Designing a minibinder against the OS-9 MRH domain

The target was the MRH domain of the protein OS-9 homolog from Yarrowia lipolytica.

Target sequence: GDCLFYEQGFFSYRFCYGSGVVQYRRHGDNYFPRIYPPPQADDSPTFVLGSFEKDDTTNTVTSAGGIPFLAHRLRSGTHCPLTGANREIEVQFVCDKNVQHDHILWIKEKRTCNYVMQVGTPRLCKD

Starting binder: MEIKEEEKEILKKILEKLRSAQDEIKEIIKEVEKRLDEIDDDDDDEELIDFMNNLLEAYSAIDYDIKIIENLLQ

This is the structural model for those sequences.
């Protein structure tokens, strides 16, 4: 399927449209491919940051600063012991005129177990 | 594989140090959460948000090491 990948710092990320966002880690000597993390937990945990669930449809437009973006809030991620709730991620789509296909611009955990990811896409650009 | 008793004792001491460091990072995370709660939603502090992101990543990295060592000691 159509998936985007992003690597930054300690973690790697995979966003598959219609499925969700997963956070995983490369091992040093036992590197897992960034596009195919193991499906079962082993010594290197994989965390779901958010998934597309039924009845979990949230689409918002408008950023604080006036720059519009389309956002999807994905809930039902892996349980977070620090908050007692499931992980969540907001996926923001913004215009990026200088690319031929979608790409992840950045991912940040802005609050404990709450993430924001921005995806640049030419499909949201006005002429 | 079998781990020698002296190696187990060293690993247990390392685990205690990692847990202590992680607890200290957790305290800083709590303080930064409070500072973020005080910020107007329209005026994001990008430096503070990036600091929070880095603290949370450090917390998670230590947690991975703790789990690896705990698994070795089973």
């Amino acid at each position: 399927g159509d998936c985007l990948f992003y690597e930054q710092g300690f973690f790697s990320y995979r966003f598959c449209y219609g499925s969700g966002v997963v956070q995983y880690r490369r091992h040093g000597d036992n590197y897992f491919p960034r596009i195919y993390p193991p499906p079962q937990a082993d010594d290197s945990p994989t965390f779901v940051l958010g998934s597309f669930e039924k009845d979990d449809t949230t689409n918002t437009v408008t950023s604080a600063g006036g720059i519009p973006f389309l956002a999807h809030r994905l809930r039902s991620g892996t349980h977070c012991p620090l908050t007692g709730a499931n992980r969540e991620i907001e996926v923001q789509f913004v215009c990026d005129k200088n690319v031929q296909h979608d790409h992840i611009l950045w991912i940040k955990e802005k609050r404990t177990c709450n993430y924001v990811m921005q995806v640049g896409t030419p499909r949201l650009c006005k002429d | 594989m079998e781990i020698k008793e002296e190696e187990k004792e060293i690993l247990k001491k390392i685990l205690e140090k990692l847990r202590s460091a992680q607890d200290e990072i957790k305290e800083i995370i709590k303080e930064v959460e409070k500072r973020l709660d005080e910020i107007d939603d329209d005026d994001d502090d990008e430096e503070l948000i990036d600091f929070m992101n880095n603290l949370l990543e450090a917390y998670s990295a230590i947690d991975y090491d703790i789990k690896i060592i705990e698994n070795l000691l089973q």

All structures and binding effects described here were computed, and none was measured in an experiment.

The first variant made three mutations to the starting binder, the initial reference: Ile28→Ala, Glu33→Asp and Glu57→Asp. The predicted outcome was a decline in binding. Binder Ile28 had made no steady contact, but Glu33 had formed a salt bridge with target Arg111, and Glu57 had hydrogen-bonded to the backbone of target Phe10. Aspartate keeps the charge with less reach, a possible cause, though the variant had no reliable pose to inspect.

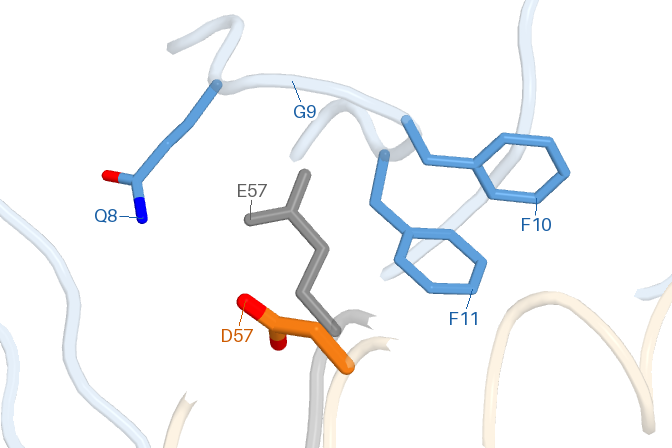
Glu57→Asp near target Phe10 and Phe11, with the old side chain gray, the new one orange and target residues blue. In every panel, a dashed line is a polar contact in that particular model; the discussion ignores those that don't recur across predictions.

When Ile10→Lys and Glu57→Asp were introduced into the reference, predicted binding declined. The pose was again uncertain. Binder Ile10, on helix 1, had been outside the interface, so suspicion fell on the shortened side chain at 57, on helix 2.

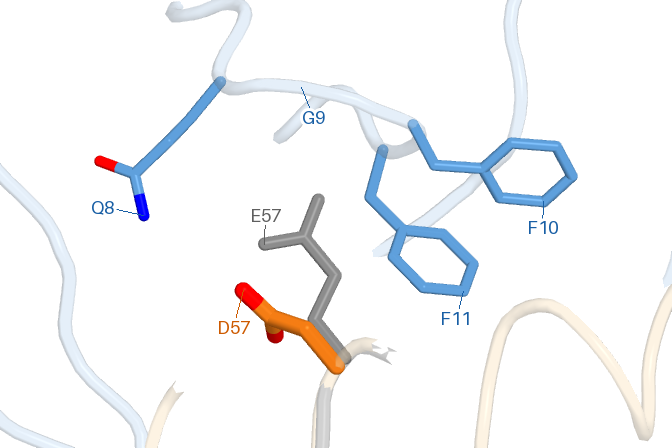
Glu57→Asp beside target Gln8, Gly9, Phe10 and Phe11.

Next came Asp50→Val, Asn53→Arg and Tyr64→Trp, and the prediction was reduced binding. Valine could not keep the salt bridge to target Lys108, arginine may have repelled that lysine, and tryptophan may have fitted poorly around target Phe10 and Pro45. No dependable pose emerged to separate these possibilities.

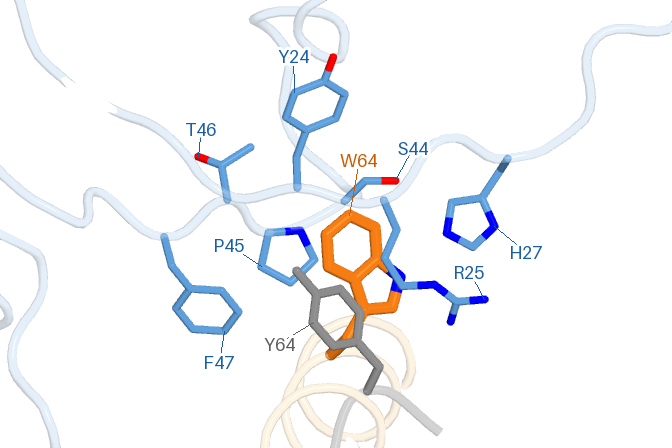
Tyr64→Trp near target Arg25, Pro45 and Phe47.

Once Met52→Leu and Ala58→Ser were introduced, the design became a far tighter binder in the prediction, and the new reference. On helix 2, Met52 had only grazed the target, whereas Leu52 rested against target Arg111. Position 58 made no lasting contact either way. The pose shifted, bringing binder Glu33 against target Thr112 and binder Ser60 against target Phe10. Leucine may have seated the helix better on the arginine's hydrocarbon stem, but neither mutation was tested alone.

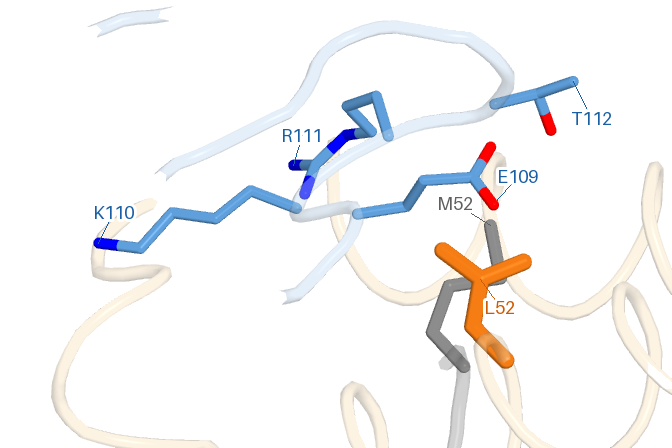
Met52→Leu beside target Glu109, Lys110, Arg111 and Thr112.

The predicted effect of Glu33→Asp and Ser60→Ala was that binding got neither stronger nor weaker, so the reference stayed. Binder Asp33 kept the hydrogen bonds to target Thr112, and Ala60 still lay against target Phe10 and Phe11, suggesting that the serine hydroxyl was dispensable.

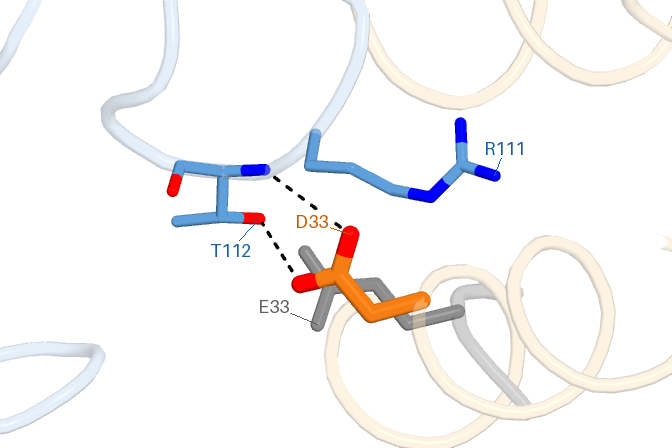
Glu33→Asp beside target Arg111 and Thr112.

The binder was then modified through Asp37→Gln and Tyr64→Ser, and its predicted affinity fell sharply. These removed the charge that had paired with target Arg111 and the ring that had leaned on target Phe10 and Arg25. The variant could not be placed with confidence.

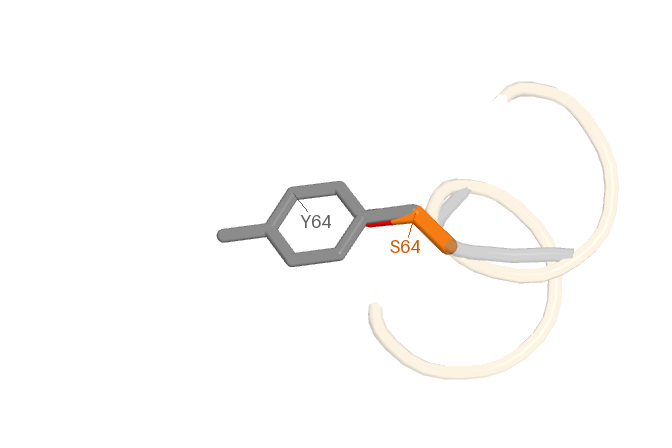
Tyr64→Ser, with the old binder laid onto the new pose.

Another variant paired Asp42→Gln with Tyr64→Ser. The computed outcome was essentially no change. Binder position 42, in a loop, stayed off the interface, and Ser64 still touched target Phe10. Losing the tyrosine was thus tolerable here, which pointed to Asp37→Gln, alone or in combination, as the previous variant's problem.

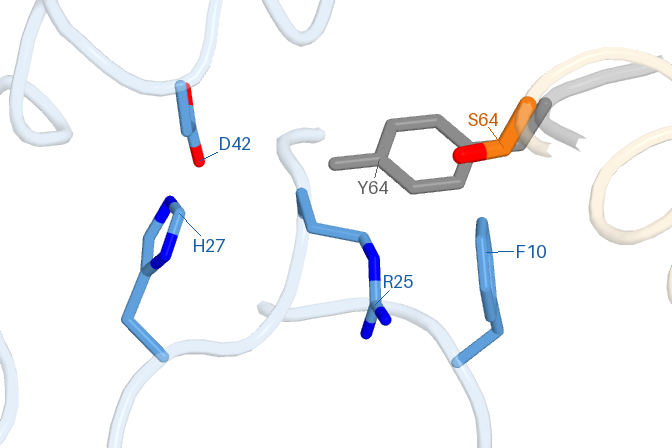
Tyr64→Ser near target Phe10 and Arg25.

When Asp37→Glu and Ser60→Met entered the reference, modelled binding held steady. Binder Glu37 lost the salt bridge to target Arg111, while Met60 traded target Phe10 for Phe47 and kept Phe11. Either the new packing offset the loss, or that bridge was not essential.

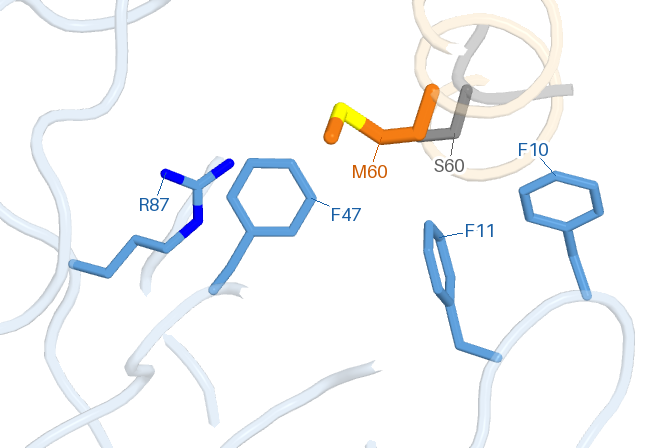
Ser60→Met among target Phe10, Phe11 and Phe47.

For Leu36→Arg, Asn53→Ser, Glu57→Gln and Leu72→Lys, the prediction was no real effect on binding. Binder Arg36 hydrogen-bonded to the backbone of target Lys110 but put a like charge beside target Arg111. Ser53 kept the bond to the backbone of target Glu109, while Gln57 lost the one to target Phe10. In a shifted pose, Lys72 reached target Phe32 and Tyr36 and the binder's N-terminus joined the interface, so gains may have balanced losses.

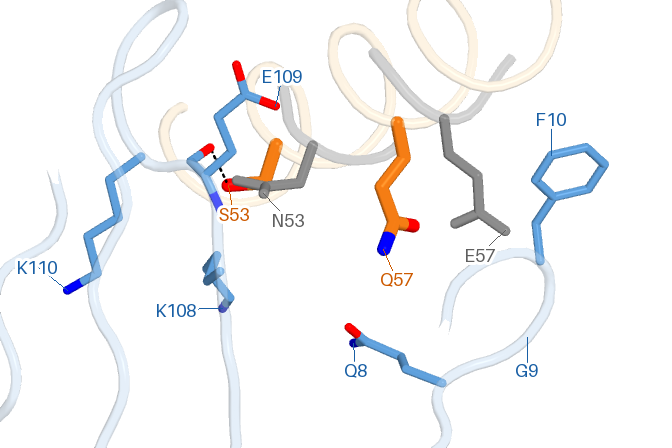
Asn53→Ser and Glu57→Gln near target Phe10, Lys108 and Glu109.

With Glu33→His, Leu52→Asn and Asn53→Tyr, the design became a far weaker predicted binder. All three binder positions had engaged the target stretch from Lys108 to Thr112. Rings replacing hydrogen-bonding side chains, and a polar amide replacing leucine, plausibly spoiled that fit, though no trustworthy pose showed how.

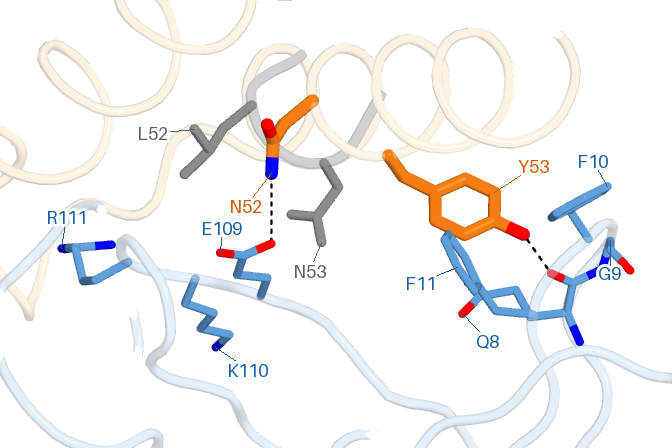
Leu52→Asn and Asn53→Tyr near target Phe10, Glu109 and Arg111.

The expected effect of Lys4→Ser, Glu33→Asp, Ser60→Ala and Leu72→Met was stronger binding, and this variant became the reference. Binder Asp33 and Ala60 kept their main contacts and had been neutral together earlier, implicating the other mutations or the combination. Ser4 had no steady partner, but the flexible Met72 settled against target Tyr36, which leucine had only brushed.

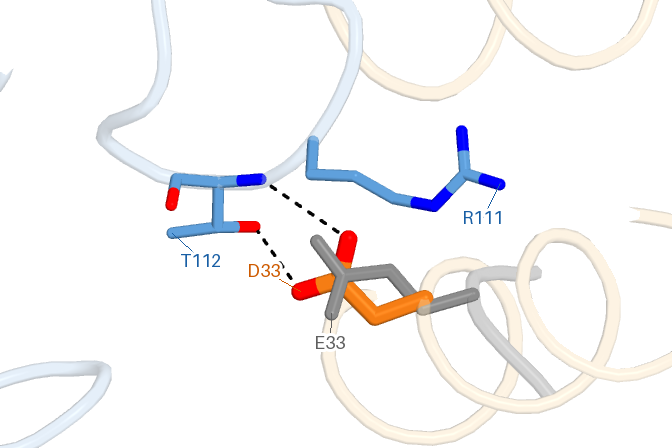
Glu33→Asp with target Arg111 and Thr112.

The binder was next altered through Glu24→Gln, Ile39→Leu, Tyr64→Leu and Asn71→Arg, and its computed affinity held steady. Positions 24 and 39 remained off the interface. Leu64 met target Phe10, Arg25 and Tyr31, and Arg71 formed a salt bridge with target Asp43. The contacts did not explain why this brought no gain.

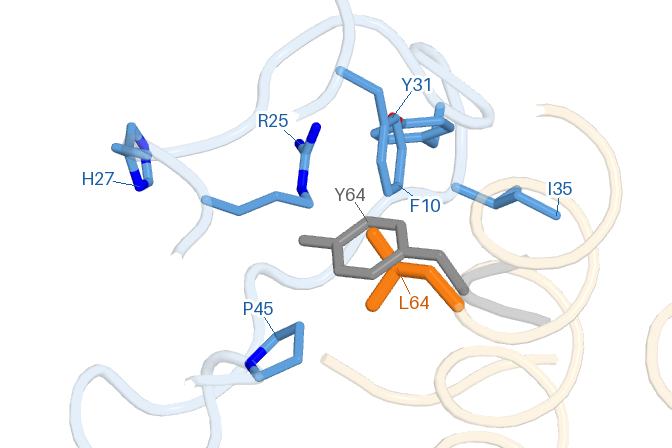
Tyr64→Leu near target Phe10, Arg25 and Tyr31.

A further variant carried Glu7→Asp, Glu31→Asp, Leu56→Asn and Glu57→Asp. The predicted outcome was a steep decline. The first two positions had no steady target contact. Binder Leu56 had nestled against target Glu109 and Thr112, and although asparagine added a hydrogen bond to that threonine, it may not have repaid the lost hydrophobic surface. Binder Asp57 also lost the backbone bond to target Phe10.

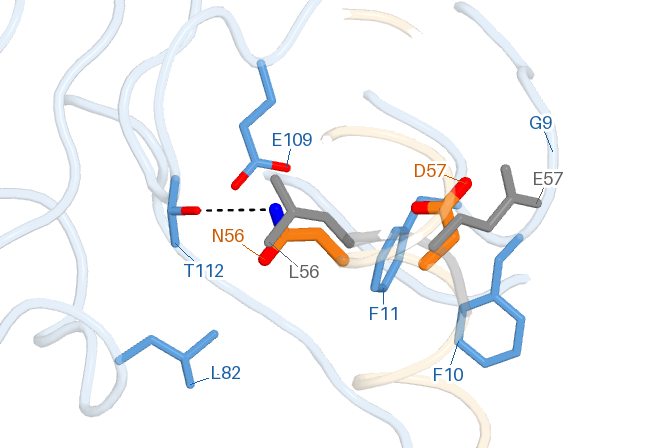
Leu56→Asn and Glu57→Asp near target Phe10, Glu109 and Thr112.

When Tyr64→Leu, Asp65→Gln and Asn71→Arg were introduced, predicted binding improved, giving a new reference. Binder Leu64 now sat against target Phe10, Ile35, Pro39 and Asp43, Arg71 paired with target Asp43, and Ile68 gained contact with target Pro37. Gln65 only skimmed target Ile35. Since Leu64 and Arg71 had appeared in a neutral variant, removing the charge at 65 may have helped them engage this loop, although that variant also differed at 24 and 39.

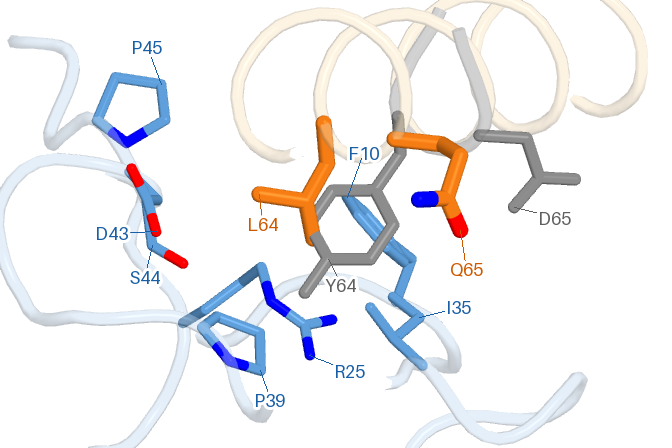
Tyr64→Leu and Asp65→Gln near target Phe10, Ile35, Pro39 and Asp43.

Then came Glu57→Asp and Arg71→Asn, with a prediction of reduced binding. Binder Asp57 still touched target Phe10 but without the hydrogen bond, and Asn71 gave up target Gln40 and the salt bridge to Asp43. Either loss could have mattered.

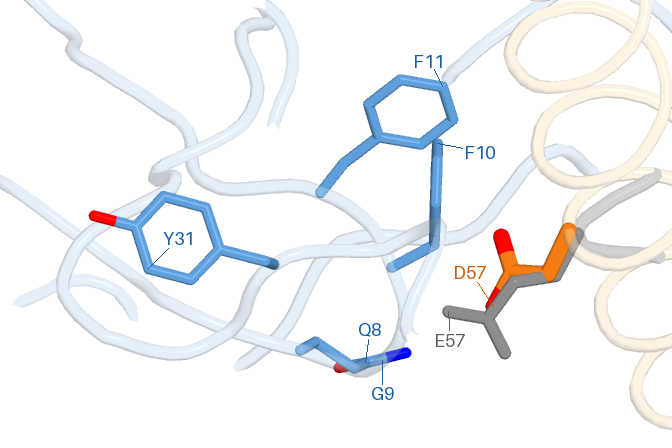
Glu57→Asp near target Gly9, Phe10 and Tyr31.

Once Lys12→Arg, Glu57→Asp, Leu64→Tyr and Gln65→Ala were introduced, the design was predicted to become a weaker binder. Binder Arg12 and Ala65 had no steady partners, and Asp57 scarcely reached the target. Tyr64 returned to target Phe10 and Pro45, while binder Ile68 lost target Pro37 and Pro39, suggesting a looser hold on that loop.

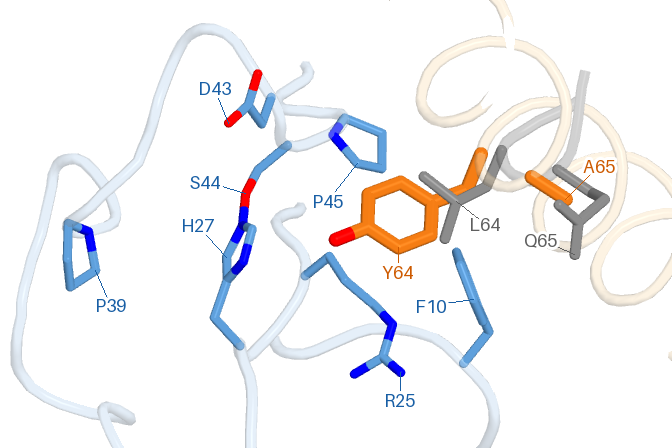
Leu64→Tyr and Gln65→Ala near target Phe10, Pro39 and Pro45.

The best design overall therefore carried Lys4→Ser, Glu33→Asp, Met52→Leu, Ala58→Ser, Ser60→Ala, Tyr64→Leu, Asp65→Gln, Asn71→Arg and Leu72→Met. It was predicted to bind far better than the start, with moderate confidence in its interface.

Final binder: MEISEEEKEILKKILEKLRSAQDEIKEIIKEVDKRLDEIDDDDDDEELIDFLNNLLESYAAIDLQIKIIERMLQ

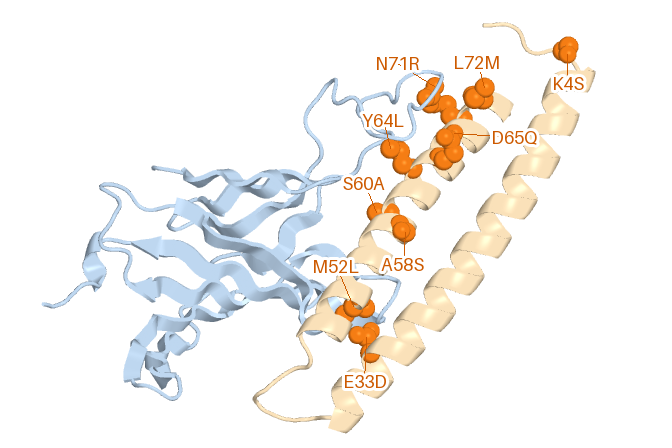
The final complex, with the target pale blue, the binder pale orange and side chains that differ from the start as orange spheres.

The predictions favored a binder that held three parts of this target. Along target Glu109 to Thr112, they favored leucines at binder positions 52 and 56, a small hydrogen-bonding residue at 53 and either acid at 33, with Leu36 and Asp37 meeting target Arg111. At target Phe10 and Phe11, they favored binder Glu57, long enough to reach the backbone, while position 60 accepted serine, alanine or methionine. At the target loop from Ile35 to Asp43, they favored hydrophobic binder residues at 64, 68 and 72, together with Gln65 and Arg71.

The most consistent thing to avoid was aspartate at binder position 57: it was never tested alone, but every variant carrying it had weaker predicted binding. Asparagine at 52 or 56, rings at 33 and 53, and Gln37 combined with Ser64 appeared in the largest predicted losses, though their individual shares remained unresolved.